Designing a minibinder against a bacterial sugar-phosphate isomerase

The surface covered by the binder was a stretch of loops and an adjoining helix on a bacterial sugar-phosphate isomerase of the RpiB/LacA/LacB family. It presented a mixture of nonpolar side chains, small polar groups, charges and exposed backbone.

The target sequence was: MRIVVGSVVKGFILKSAVREWLEKNGHEVIDVGCHDTSTFVKFPSIAERAARVLQQGGADLGVLCCGSGTGVALAAGKFRGICAVSAESTVAAELARRVNDANILCMGEILVTPDMACRMVEAFLATQFGDAPGTPQPVLDFWAQARDEIMARGPEATDREMETLG

The starting design, an 89-residue minibinder, was: HQLTDEEVAARIRKIQEKEALPTNTKGYTEDDLAEIFYERYEEYKDLLDDVKENGGGMSPENYKKAIKFLERRAKGAKMNYLSLKYDFI

All structures and binding effects described here were computed, and none was measured. Each candidate carried a pair of substitutions in the binder and was compared with the current lead, initially the starting design.

The first candidate combined T29W and R40T. Binder T29 had only grazed target I13, while R40, in the second helix, had rested against target T37. The pair was predicted to weaken binding. The tryptophan made hardly more contact than the threonine it replaced, and T40 kept the contact with target T37 and added a hydrogen bond. These contacts did not explain the decline.

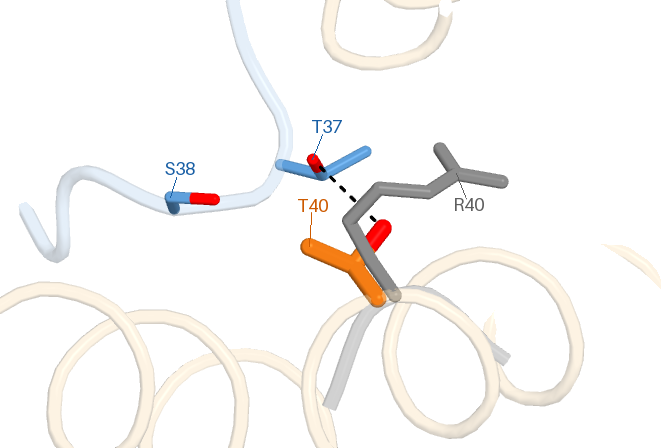
R40T is shown beside target T37 and S38, with the old side chain in gray, the new one in orange and target residues in blue. Each close-up shows one of several predicted models, with close polar atoms joined by dashes; the description keeps to bonds found in a majority of the models.

G76S and A77G altered the third helix, where G76 had lain at the edge of target T37, S38 and F40, and A77 had sat against target S38. Predicted binding was essentially unchanged, and the lead stayed. S76 reached target T39, but G77 made no lasting contact, so a gain may have offset a loss.

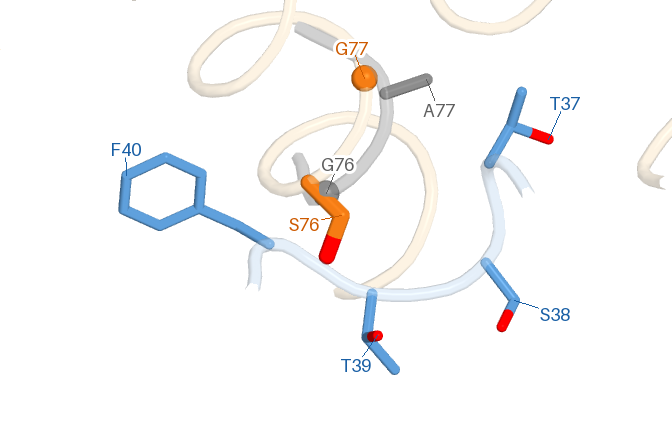
G76S and A77G are shown with target T37, S38, T39 and F40.

Next came R73K and I89N. Binder R73 had formed a salt bridge with target D36, touched S38 and hydrogen-bonded to T39; the terminal I89 had leaned on target I110. This candidate was a better predicted binder and became the current lead. K73 hydrogen-bonded to target S38, while N89 lay against target F43 and paired its backbone with that of G67. Binder F88 gained a similar backbone bond to target S68. Anchoring the tail may have outweighed the salt bridges lost at binder positions 73 and 87.

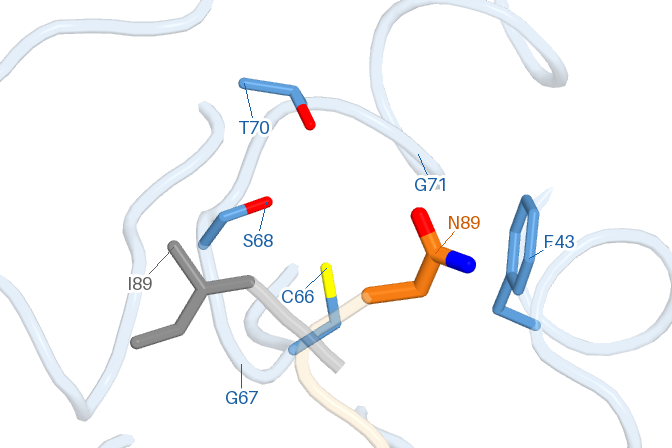
I89N is shown near target F43, G67 and S68, with the old binder laid onto the new pose.

G76A was paired with L84N, which replaced a third-helix leucine that had nestled against target V9 and K10. The calculation disfavored this candidate. A76 reached target T39, but N84 retained only the backbone hydrogen bond to target K10. A polar amide was probably a poor partner for valine and the hydrocarbon stem of lysine.

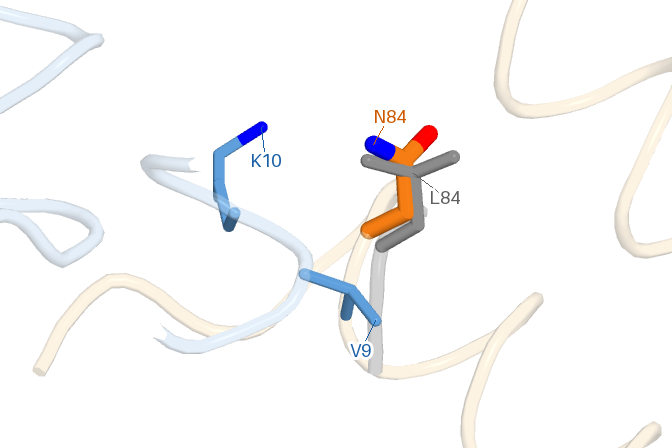
L84N is shown with target V9 and K10.

L21R and F37V changed two nonpolar residues. L21, in the loop after the first helix, had contacted target F12 and C34 through T37, sharing a backbone hydrogen bond with H35. Binder F37, in the second helix, had covered target V9 and T37. The candidate was predicted to bind worse. R21 bonded to the backbone of target D36 but lost C34 and the bond to H35, while the smaller V37 no longer reached target V9. Either loss could have been responsible.

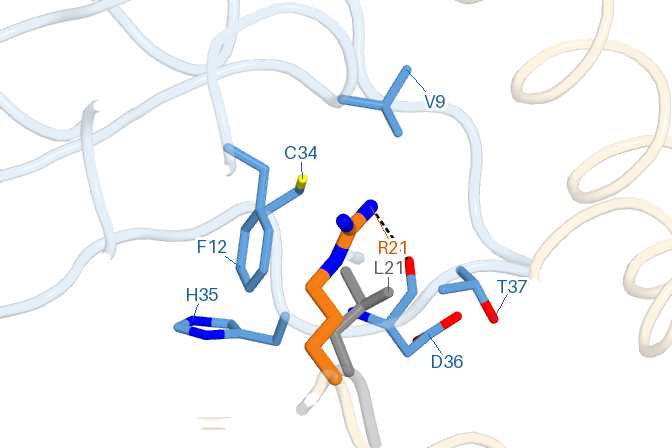
L21R is shown among target V9, F12, C34, H35, D36 and T37.

A20P and L21M changed the same loop, where A20 had only brushed target H35 and D36 and L21 had made the broad contact just described. The model judged this candidate more likely to bind, and it became the lead. M21 preserved the leucine's contacts, and P20 stayed peripheral, but binder P22 now met target F12 and binder Y28 met target I13. Proline may have stiffened the loop, or flexible methionine may have let it settle more closely.

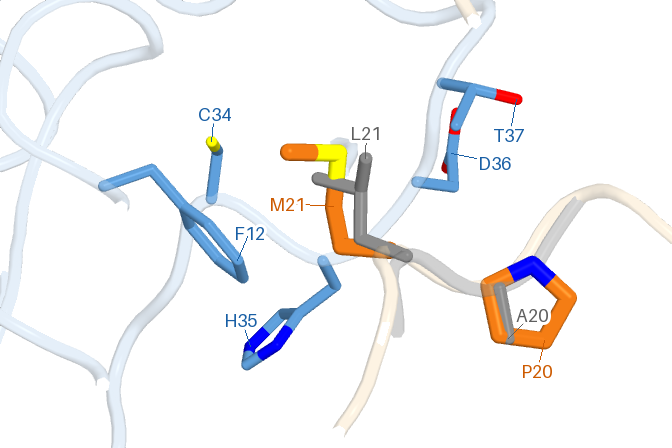
L21M and A20P are shown with target F12, C34, H35, D36 and T37.

E19T and T25V followed. Binder E19, in the first helix, had hydrogen-bonded to target T37 and S38 while lying near the like-charged D36. Loop residue T25 had touched target F12 and S16. The substitutions were predicted to strengthen binding and were carried forward into a new lead. T19 kept the backbone bonds to target T37, V25 lay against target F12 and I13, and binder K73 now reached target D36 with a salt bridge and T39 with a hydrogen bond. Relief of charge repulsion and a better nonpolar match were both plausible causes.

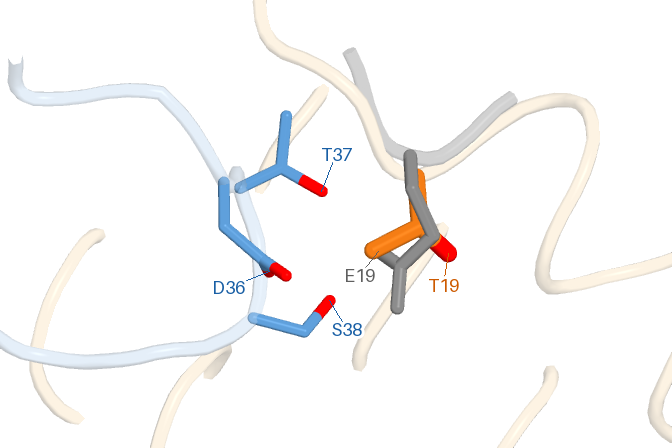
E19T is shown with target D36, T37 and S38.

F37Y was tested with R72Y. Binder F37 had covered target V9 and T37, whereas R72, in the third helix, had scarcely reached target S38. The result was a much poorer predicted binder. Y37 kept the same partners and Y72 remained marginal, but binder P22 and L33 both lost contact with target F12. The added hydroxyl at position 37 may have disturbed nearby packing.

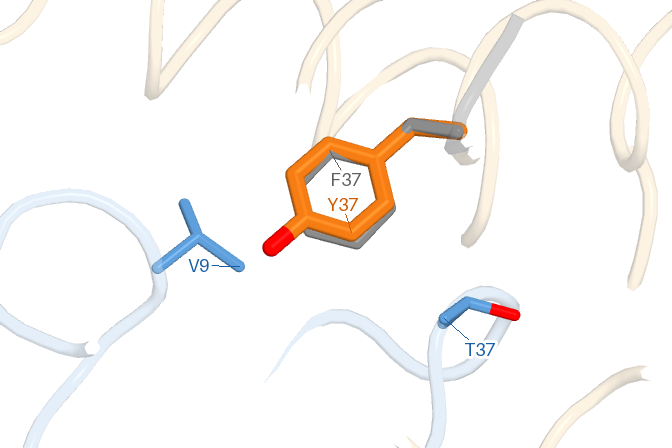
F37Y is shown with target V9 and T37.

F37N and S83N replaced that same phenylalanine and a third-helix serine that had rested on target F40. The calculation strongly disfavored them. N37 bonded to the backbone of target T37 but gave up the ring's packing, N83 hardly touched the target, and binder T19 lost its backbone bonds. A new hydrogen bond apparently could not repay these losses.

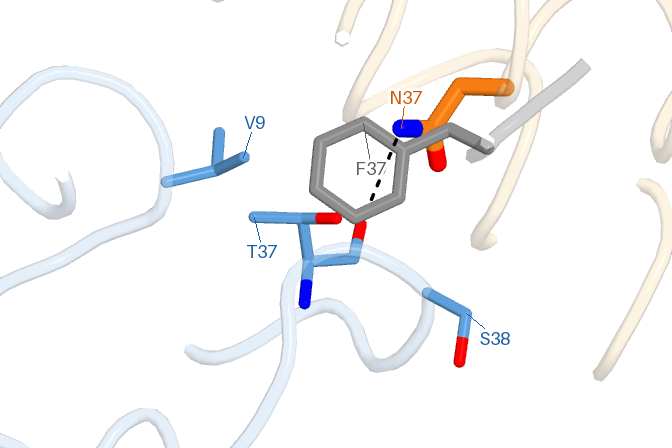
F37N is shown with target V9, T37 and S38.

P20R and E30P involved peripheral residues: P20 had skimmed target H35 and T37, and E30, in the second helix, had skimmed target K10 and I13. This candidate was predicted to bind far worse. R20 made little contact, and although P30 met target I13 and E109, binder T19 lost its bonds to target T37. Removing a loop proline while placing another in a helix may have distorted the backbone.

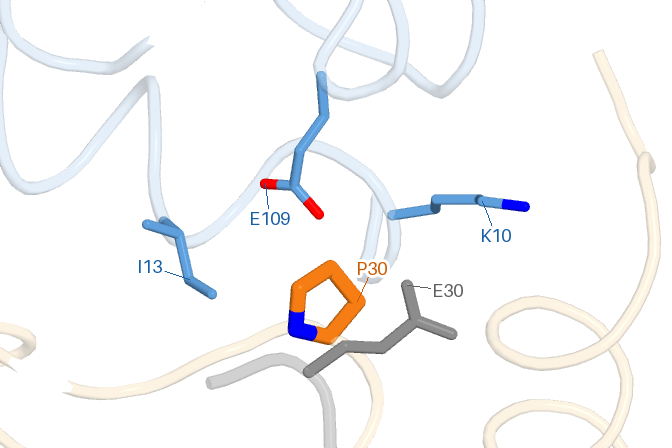
E30P is shown with target K10, I13 and E109.

F37Y, at the position covering target V9 and T37, was then combined with D87N, which changed a tail residue in faint contact with target K10. By the model, the candidate was less likely to bind. N87 stayed marginal, and Y37 again kept its partners while binder L33 slipped from target F12 toward I13. The repeated shift suggested that the tyrosine was involved.

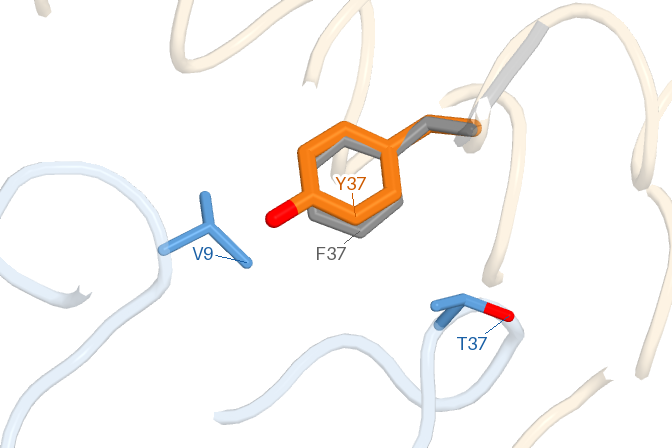
F37Y, made alongside D87N, is shown with target V9 and T37.

Another candidate joined F37Y, over target V9 and T37, to Y28L, replacing a loop tyrosine that had lain against target I13. The pair was predicted to weaken binding greatly. L28 almost lost touch with target I13, and binder L33 once more left target F12. Every candidate carrying F37Y had fared worse in the calculation, although that substitution was never tested alone.

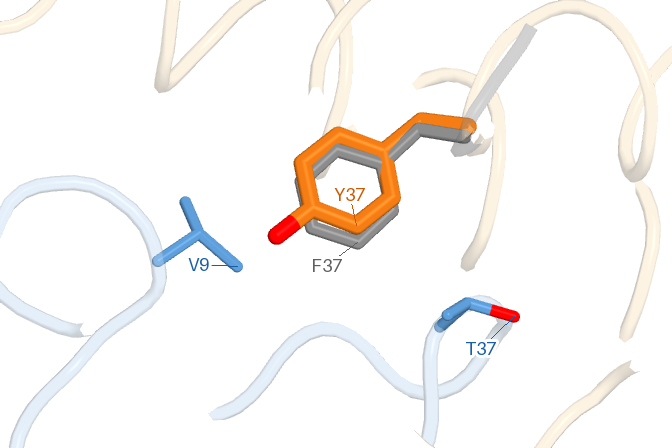
F37Y, made alongside Y28L, is shown with target V9 and T37.

L33M and K73N changed a second-helix leucine resting on target F12 and the lysine engaging target D36, S38 and T39. This was a poorer predicted binder. M33 added contact with target V9, but N73 only grazed target T39. The binder shifted on the target, losing backbone bonds at T19 and M21. The short, neutral asparagine may have been unable to hold it in place.

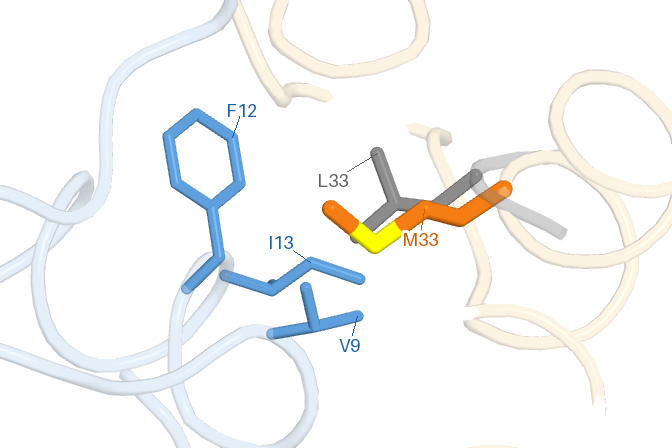
L33M is shown with target V9, F12 and I13.

Y28F and N89Y replaced the tyrosine against target I13 and the asparagine contacting target F43 and G67. Predicted binding remained about level, so the lead was retained. F28 kept its contact, suggesting that the hydroxyl was dispensable. Y89 lay against target G67 and I110; the tail lost backbone pairing, perhaps offset by a restored salt bridge between binder D87 and target K10.

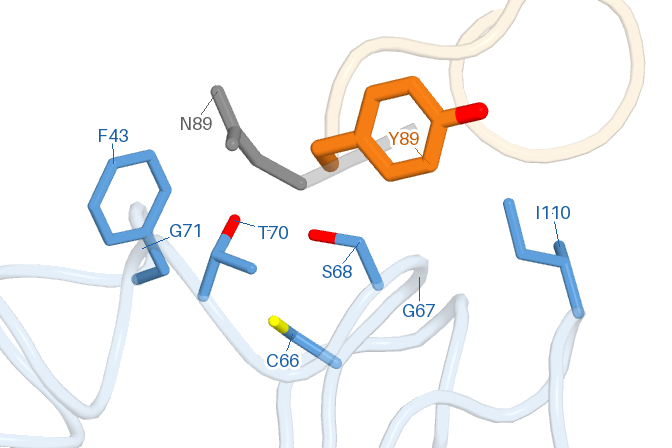
N89Y is shown near target F43, G67, S68 and I110.

R40Y and K73Q changed an arginine by then only brushing target T37 and S38, and the lysine bridging to target D36. The model rated this candidate far less likely to bind. Y40 settled against target T37, but Q73 kept only its contact with target S38. As with asparagine, losing the positive charge offered a likely explanation, though the tyrosine could also have contributed.

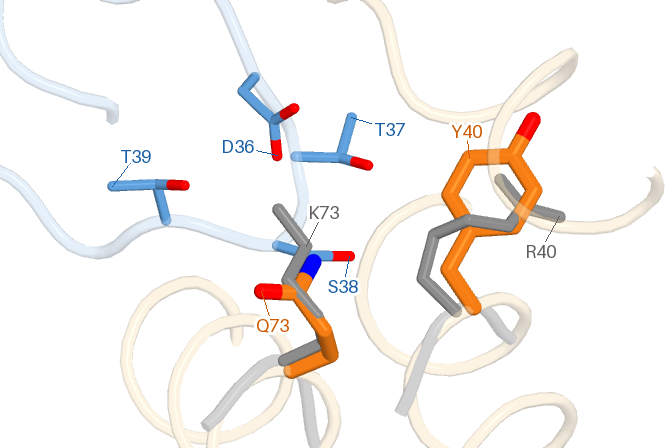
K73Q and R40Y are shown with target D36, T37, S38 and T39.

The best design overall carried E19T, A20P, L21M, T25V, R73K and I89N. It was predicted to bind far better than the starting design, with a confidently modelled interface.

Its sequence was: HQLTDEEVAARIRKIQEKTPMPTNVKGYTEDDLAEIFYERYEEYKDLLDDVKENGGGMSPENYKKAIKFLERKAKGAKMNYLSLKYDFN

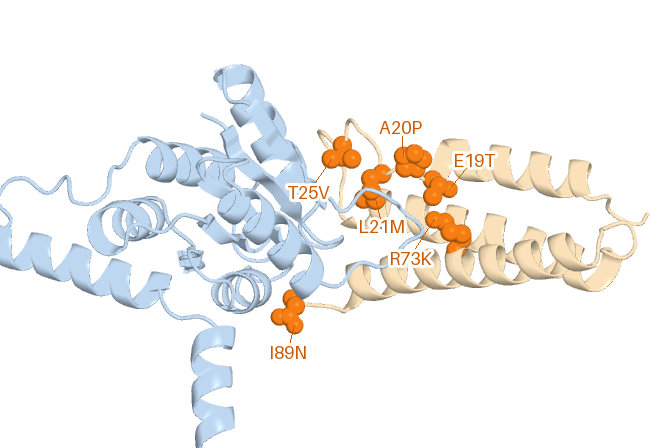
The final complex is shown with the target in pale blue, the binder in pale orange and side chains differing from the start as orange spheres.

Taken as pairs, the predictions favored nonpolar cover for target V9, F12 and I13, supplied by methionine at binder position 21, valine at 25, an aromatic ring at 28, leucine at 33 and 84, and phenylalanine at 37. Near target D36, they favored a neutral residue at binder position 19 and lysine at 73, with proline at 20 between the backbone bonds to target T37 and H35. Binder N80, never varied, also bonded to this target loop, while the tail paired with target G67 and S68 and tolerated asparagine or tyrosine at 89. The calculations argued against smaller or more polar residues at binder position 37, arginine at 21, asparagine at 84, neutral amides at 73 and proline at 30, and generally against gaining a contact at the expense of the backbone bonds to target H35 and T37.